Engineer: The target is a JAB domain-containing protein from Hyphomicrobiales: MWLVLGLRSRGQGRRESGAFLLGKWNGSTGRVKRVVFYDDLDPNAYQHGIITFHGHGLAALWAICRNTGLEVLADCHTHGNQNTGQSVTDQRNPMIPEVGHVALIFPHFAHMAPWTARGVGVHQYLGSFRWCRHDKDGLSDRIRLLLW

The starting antibody Fv, numbered sequentially along each chain, is: VH: QVQLQQSDAELVKPGASVKISCKASGYTFTDYYMHWAKQKPEQGLEWIGYIDPGDGDTKYNEKFKGKATLTADKSSSTAYMQLNSLTSEDSAVYFCKREGLAHWGQGTTLTVSS VL: DIQMTQSPASLSVSVGETVTITCRASENIYEILAWYQQKQGKSPQLLVYAADKLFDGVPSRFSGSGSGTQYSLKINSLQSEDFGSYYCQHEEDFILTFGGGTRLEIK

Predicted complex (target, then binder):
Amino acid sequence: MWLVLGLRSRGQGRRESGAFLLGKWNGSTGRVKRVVFYDDLDPNAYQHGIITFHGHGLAALWAICRNTGLEVLADCHTHGNQNTGQSVTDQRNPMIPEVGHVALIFPHFAHMAPWTARGVGVHQYLGSFRWCRHDKDGLSDRIRLLLW
Amino acid sequence: QVQLQQSDAELVKPGASVKISCKASGYTFTDYYMHWAKQKPEQGLEWIGYIDPGDGDTKYNEKFKGKATLTADKSSSTAYMQLNSLTSEDSAVYFCKREGLAHWGQGTTLTVSS
Amino acid sequence: DIQMTQSPASLSVSVGETVTITCRASENIYEILAWYQQKQGKSPQLLVYAADKLFDGVPSRFSGSGSGTQYSLKINSLQSEDFGSYYCQHEEDFILTFGGGTRLEIK
Repeated sequence: MWLVLGLRSRGQGRRESGAFLLGKWNGSTGRVKRVVFYDDLDPNAYQHGIITFHGHGLAALWAICRNTGLEVLADCHTHGNQNTGQSVTDQRNPMIPEVGHVALIFPHFAHMAPWTARGVGVHQYLGSFRWCRHDKDGLSDRIRLLLW
Repeated sequence: QVQLQQSDAELVKPGASVKISCKASGYTFTDYYMHWAKQKPEQGLEWIGYIDPGDGDTKYNEKFKGKATLTADKSSSTAYMQLNSLTSEDSAVYFCKREGLAHWGQGTTLTVSS
Repeated sequence: DIQMTQSPASLSVSVGETVTITCRASENIYEILAWYQQKQGKSPQLLVYAADKLFDGVPSRFSGSGSGTQYSLKINSLQSEDFGSYYCQHEEDFILTFGGGTRLEIK
């Protein structure tokens, strides 16, 4: 619920926004415990209408993880239209370059129903800048997050 | 169809303990956190805490630490709240609420009197 | 911790009047705010989510508005069935925060 609304509000209807999903693994499924929006880690994350996330923001993220004992389960960001595929830039710049990492893409600057994962693009990193895309049910199989 | 069915009203004496249940149906019990809230007569709602039924993880409002203990039984799809060392200040209606916005139990009235 | 300050605490009005209830957050809550109606002896019922989105089946005389730290619930042309208590609620990281409530009494 607050993830979709937060992405929408921070995107202001005209720019991409993003967040890290922190939590705990239960087998192969991540259980979300906290959401950390990119602009809370780096005030300049949305400069020039694109996501530009710098190393000091990652250091702040890792500090939160150390202090809470939580892990980064996924990252997410928005696209301005219905296309939830990764751009070439997305594919070449994994936010967390670990095999198995999940990246989520929300359509329409997150102007979507906050109670469903329908329409969210689910991508999993395979290493060497390779990704696989999961179906609409793939979110619940990888990341346990109630959007409503 | 999501349903949260709470246990019946309780009348108990000061110093006792009580365990209120919330039986869930119509969804996958371990996919949603379960919240608990307190409402004294003609007063507002207070959040007590939550449990993640999938791994047993809990978080409590500081005001209720030591008073409330949240547990969940996956096999019966039932969440529990135990209240200890009861006083008249614990007399209230207690609600379970599933994660999300719309799903509340019907409430359980607890009366603590001598 | 985010605090929600709701006003007024109680209000006595006549059928047909317009009512506004306000909720102030201690910091920006990014429109992550719901409004609930509670009839005596019942559980809360969702009216508005996302600050301004009407839940299915809620009469159009109810409306929500606001952004940042200031939010309102408005009831136009009050009906006799609208008496009861009203609560705002914010959620962040699975922590629920309720406003103090507004008791709406019909004259």

Analyst: Every structure and effect on binding here comes from computation, not measurement.

Engineer: The first trial changes VH D to W at position 31, Y to S at 32 and E to R at 99, plus VL I to W at 32. What do the original residues touch?

Analyst: VH D31 rests on target R144, VH E99 on L146, and VH Y32 grazes both. VL I32 sits against target W2 and L5. Predicted binding is greatly reduced. No reliable complex emerges, so no single mutation can be blamed.

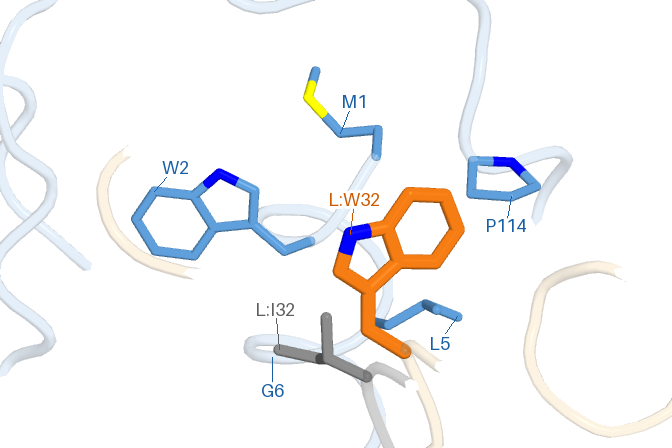
VL I to W at position 32 beside target W2 and L5, with the old side chain gray, the new one orange and target residues blue. These views use one predicted model apiece and draw its polar contacts as dashes; a bond that most other predictions lack is treated as absent in the text.

Engineer: What about VH D to N at position 52, G to E at 54 and E to Y at 99, with VL A to F at 50?

Analyst: VH D52 forms salt bridges with target R31 and K33, VH G54 skims N26 and R31, VH E99 meets L146, and VL A50 meets L5. The set is computed to be highly unfavorable. Its placement is uncertain, though neutralizing an acid between two basic residues could contribute.

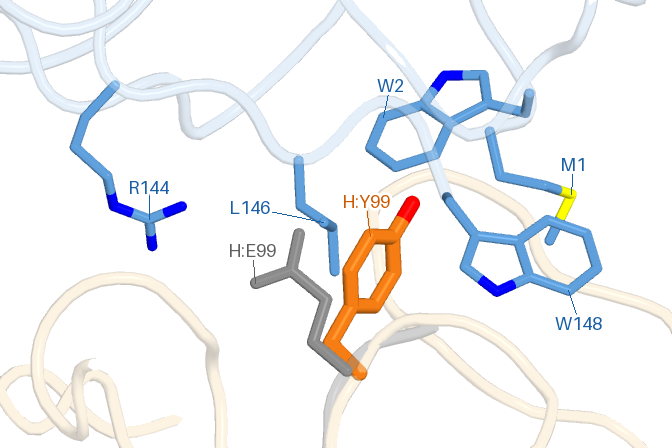
VH E to Y at position 99, overlaid on the template's pose, near target L146 and W148.

Engineer: And VH G to F at position 54 alone?

Analyst: That CDR-H2 glycine hardly reaches target N26 and R31. The variant is inferior by the score. The ring lies against target N26, T29 and R31, but VH D55 loses its packing on R31. A purely nonpolar ring may suit this polar patch poorly.

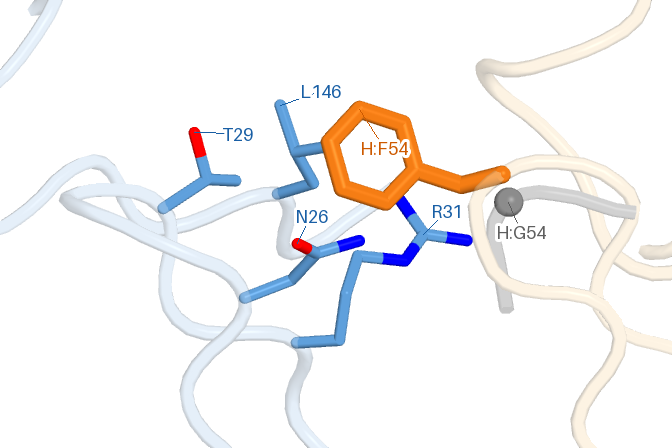
VH G to F at position 54, with target N26, T29 and R31.

Engineer: Next is VL D to N at position 93, in CDR-L3.

Analyst: The aspartate packs and forms a salt bridge with target R34, and hydrogen bonds to the V35 backbone. Predicted binding is improved, and this becomes the template. Asparagine gives up the salt bridge, keeps the hydrogen bond and packs against target W2, R34 and V35. A neutral amide probably costs less to bury beside these partly hydrophobic neighbors.

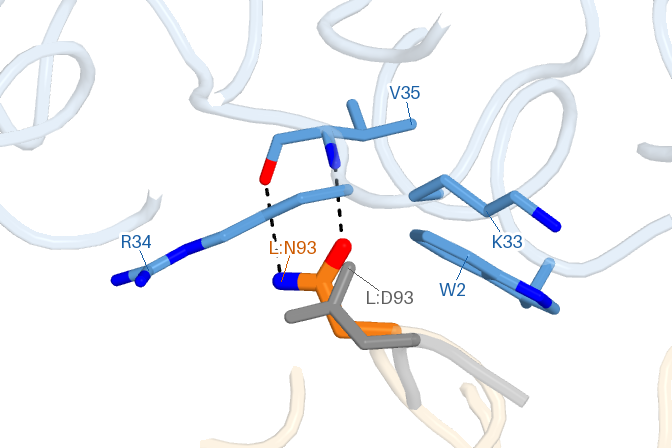
VL D to N at position 93, with target W2, R34 and V35.

Engineer: Now four VL mutations: Y to W at position 30, E to D at 31, Y to W at 49 and F to I at 94.

Analyst: VL Y30 lies on target S9 and R10, and both it and VL E31 hydrogen bond to S9. VL Y49 touches target W115, and VL F94 touches W2 and K33. This is expected to be a weaker binder. Most contacts survive and VL W49 adds target P114, but the shorter VL D31 loses its hydrogen bond, and VL N93 leaves target V35. Either loss could matter.

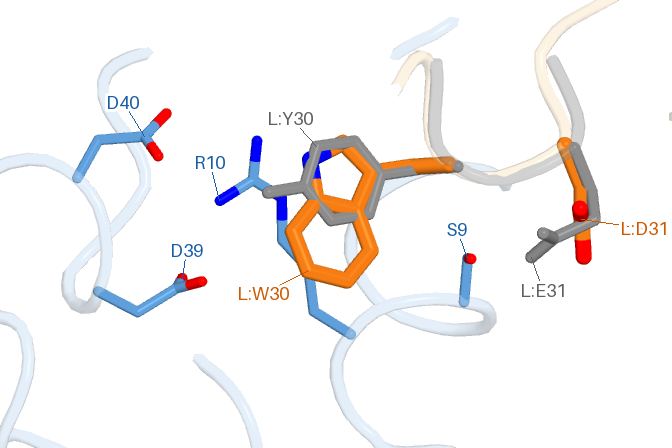
VL Y to W at position 30 and E to D at 31, near target S9 and R10.

Engineer: How about VH Y to R at position 32, G to Y at 54 and L to P at 101, with VL E to D at 91?

Analyst: In the template, VH Y32 contacts target W148, VH G54 brushes R31, VH L101 contacts M1, and VL E91 contacts W2. The combination is computed to be favorable, and all four carry forward in the new template.

VH R32 keeps target W148 and hydrogen bonds to the W115 backbone. VH Y54 covers target N26, T29, R31 and L146 and hydrogen bonds to N26, which phenylalanine's side chain cannot do. VH P101 retains target M1, while VL D91 makes little contact. VH Y33 also gains a backbone hydrogen bond with target W148, although VH D57 loses its salt bridge to K24. The new hydrogen bonds may help, but no mutation is isolated.

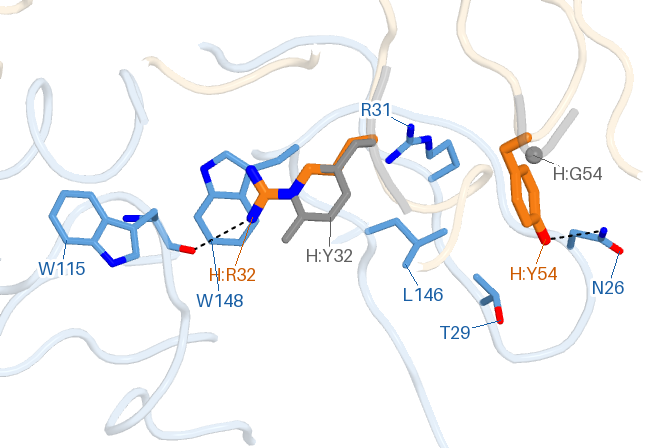
VH G to Y at position 54 and Y to R at 32, with target N26, R31, W115 and W148.

Engineer: What happens with VH Y to D at position 33 and Y to G at 54, plus VL Y to F at 30 and D to Y at 91?

Analyst: VH Y33 packs against target R31 and W148 and hydrogen bonds to the V32 and W148 backbones. VH Y54 covers the target N26 patch, VL Y30 lies on S9 and R10, and VL D91 grazes M1 and W2. The result is far inferior by the score. The antibody shifts, and VH R32 loses target W115 and W148. VH D33 pairs with target R144 and VL Y91 meets W2 and W148, but these apparently cannot replace two well-packed VH tyrosines.

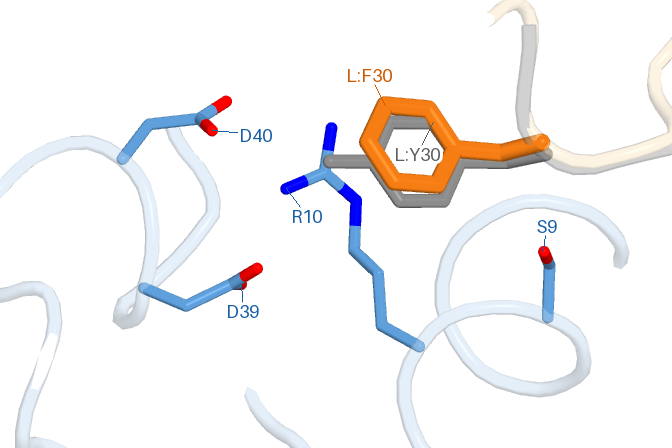
VL Y to F at position 30, beside target S9 and R10.

Engineer: And just VL F to Y at position 94?

Analyst: The phenylalanine nestles among target W2, K33 and W148. Predicted binding is reduced. Tyrosine keeps those neighbors and adds hydrogen bonds to the target V32 and L147 backbones, so the contacts don't explain the decline. Stripping water from the hydroxyl may cost more than those bonds repay.

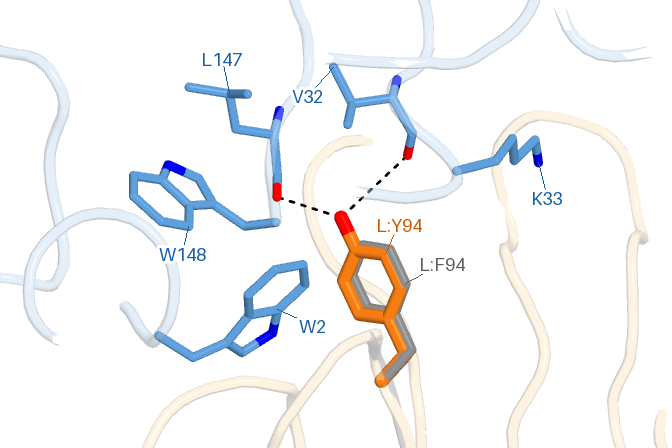
VL F to Y at position 94, with target W2, V32, L147 and W148.

Engineer: Another trial has VH D to Y at position 52 and Y to K at 54, with VL I to A at 32 and E to D at 92.

Analyst: VH D52 pairs with target R31 and K33, and VH Y54 spans N26 to L146. VL I32 contacts target W2 and L5, while VL E92 just reaches W2. A much weaker binder is expected. There is no dependable model of the complex, but removing an acid and adding lysine near target R31 plausibly creates repulsion.

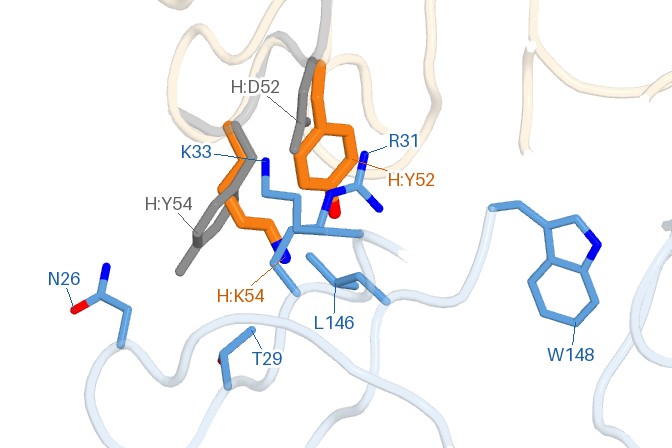
VH Y to K at position 54 and D to Y at 52, overlaid on the template's pose, near target R31 and K33.

Engineer: What does VL A to I at position 50 do?

Analyst: This CDR-L2 alanine sits against target L5, in a helix. The mutation is computed to be strongly unfavorable. Isoleucine still touches L5, but VH contacts rearrange, and VH R32 loses its hydrogen bond to target W115. The branched side chain may be too bulky, nudging the whole antibody.

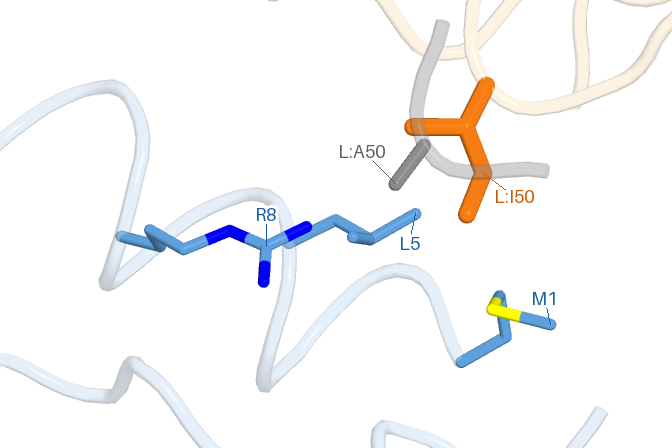
VL A to I at position 50, with target M1, L5 and R8.

Engineer: And VL I to E at position 32, in CDR-L1?

Analyst: The isoleucine packs against target W2 and L5. Predicted binding is sharply reduced. Glutamate touches both, plus M1, likely burying a charge among hydrophobic side chains. VH R32 again loses its bond to target W115.

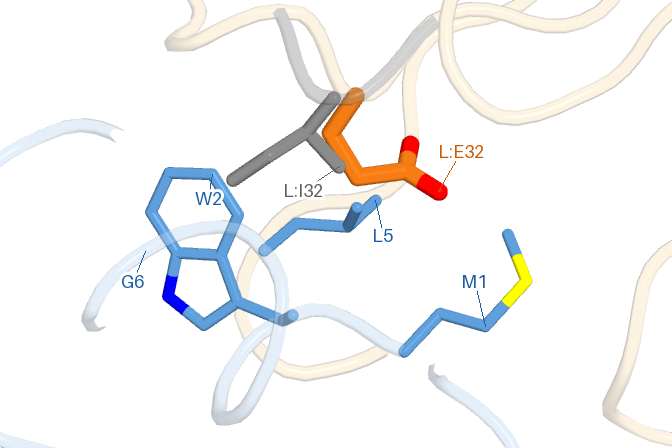
VL I to E at position 32, with target M1, W2 and L5.

Engineer: What about VL I to N at that same position?

Analyst: It replaces the same packing on target W2 and L5. The variant is inferior by the score, though less so than with glutamate. Asparagine keeps both neighbors, and the VH contacts rearrange similarly. Together, these trials suggest that polarity is costly here and negative charge more so.

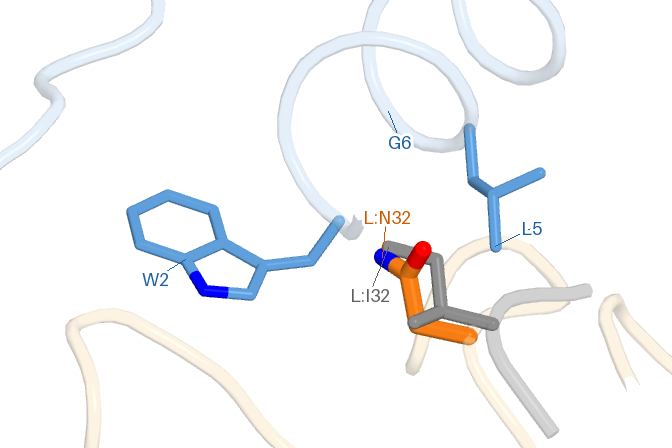
VL I to N at position 32, with target W2, L5 and G6.

Engineer: Then VL F to L at position 94?

Analyst: The template's ring contacts target W2, K33 and W148. With leucine, the design is expected to be a weaker binder. The residue holds no consistent contact, and a new one between VL F55 and target W115 does not compensate. Leucine seems too small to span the site.

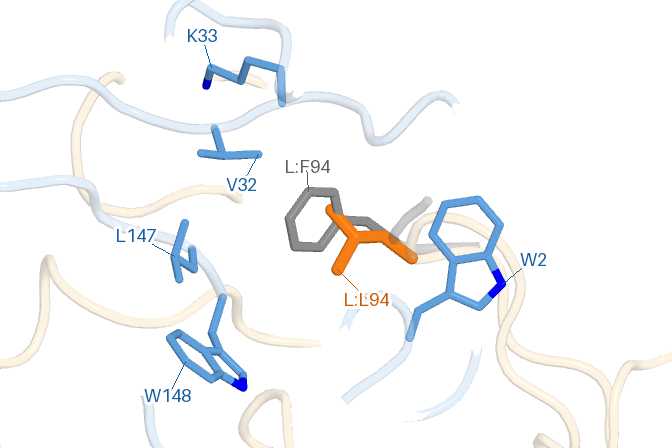
VL F to L at position 94, near target W2, K33 and W148.

Engineer: Consider VH R to Q at position 32, D to F at 55 and D to W at 57, with VL E to T at 92.

Analyst: VH R32 engages target W115 and W148, both aspartates form salt bridges with K33, and VL E92 skims W2. These mutations are computed to be unfavorable. The new rings pack around target K24 and R31, but K33 loses all its salt bridges, including the one from VH D52. VH Q32 also lacks the bond to target W115. Added packing apparently fails to offset these losses.

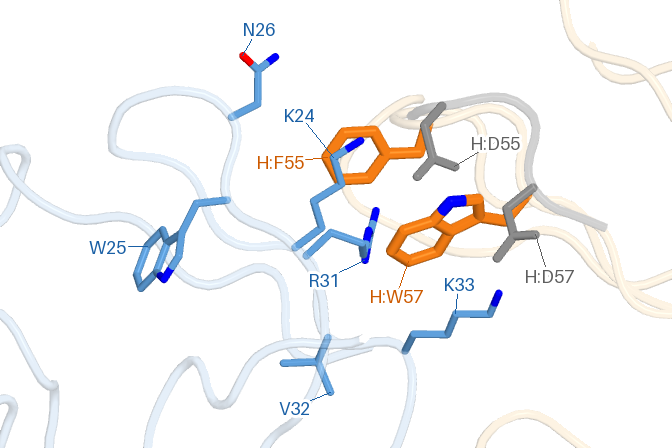
VH D to F at position 55 and D to W at 57, with target K24, R31 and K33.

Engineer: What of VH R to Y at position 32 and P to Y at 101, with VL K to Q at 53 and N to W at 93?

Analyst: VH R32 holds target W115 and W148, and VH P101 touches M1. VL K53 sits near the like-charged target R8, and VL N93 engages W2, R34 and V35. Predicted binding is drastically reduced. No trustworthy pose results, so crowding by the larger rings is only a guess.

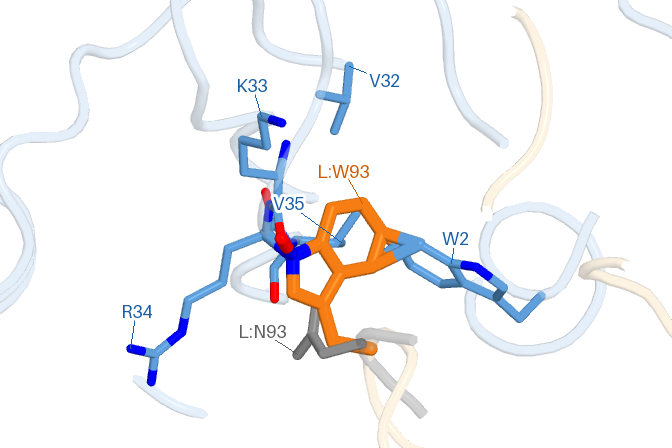
VL N to W at position 93, near target W2, R34 and V35.

Engineer: And VH D to L at position 31 and D to Q at 52, with VL E to I at 92 and F to W at 94?

Analyst: VH D31 has a salt bridge to target R144 and a backbone hydrogen bond to R31, while VH D52 pairs with R31 and K33. VL E92 grazes target W2, and VL F94 contacts W2, K33 and W148. This variant is markedly inferior by the score. It cannot be placed with confidence, though losing two acids that face basic residues is a plausible cause.

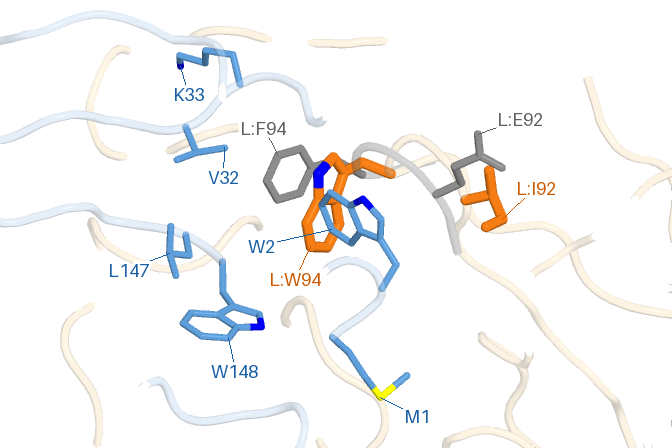
VL F to W at position 94 and E to I at 92, overlaid on the template's pose, near target W2 and W148.

Engineer: How does VH T to P at position 30 fare?

Analyst: The threonine only brushes target R31 and L146. Predicted binding is essentially unchanged, so the template stays. Proline's backbone hydrogen bonds to target R31, and the side chain seems to matter little.

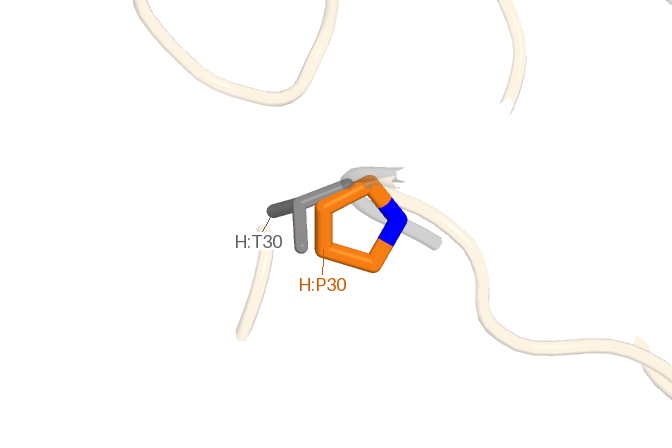
VH T to P at position 30, with no target residue close enough to be drawn.

Engineer: Which design is best overall?

Analyst: The one with VH Y to R at position 32, G to Y at 54 and L to P at 101, plus VL E to D at 91 and D to N at 93. It is expected to be a much stronger binder than the start, with moderate confidence in the modelled interface: VH: QVQLQQSDAELVKPGASVKISCKASGYTFTDRYMHWAKQKPEQGLEWIGYIDPYDGDTKYNEKFKGKATLTADKSSSTAYMQLNSLTSEDSAVYFCKREGPAHWGQGTTLTVSS VL: DIQMTQSPASLSVSVGETVTITCRASENIYEILAWYQQKQGKSPQLLVYAADKLFDGVPSRFSGSGSGTQYSLKINSLQSEDFGSYYCQHDENFILTFGGGTRLEIK

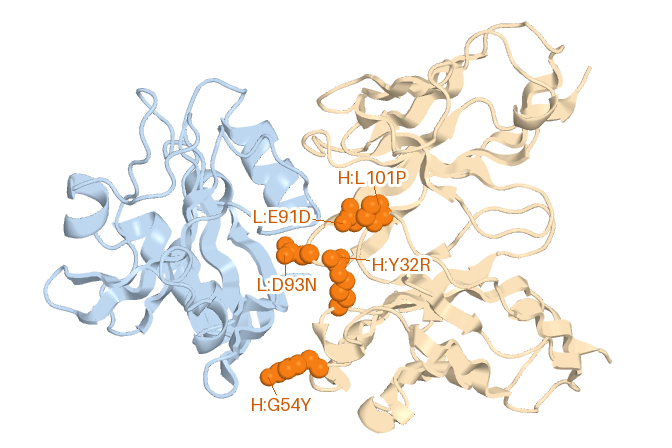
The final complex, with the target pale blue, the binder pale orange and side chains that differ from the start as orange spheres.

Engineer: So what does this target want from a binder?

Analyst: The predictions favor acids at VH 31, 52, 55 and 57 facing target R144, R31 and K33, tyrosines at VH 33 and 54, and arginine at VH 32 reaching the target W115 backbone. That evidence comes largely from grouped mutations.

Single mutations give firmer guidance. The predictions favor hydrophobic isoleucine at VL 32 and small alanine at VL 50 against the target helix carrying W2 and L5, neutral asparagine at VL 93, and phenylalanine at VL 94 between target W2 and W148. They argue against polarity at VL 32, bulk at VL 50, tyrosine or leucine at VL 94, and phenylalanine at VH 54. An extra contact or hydrogen bond does not by itself improve predicted binding.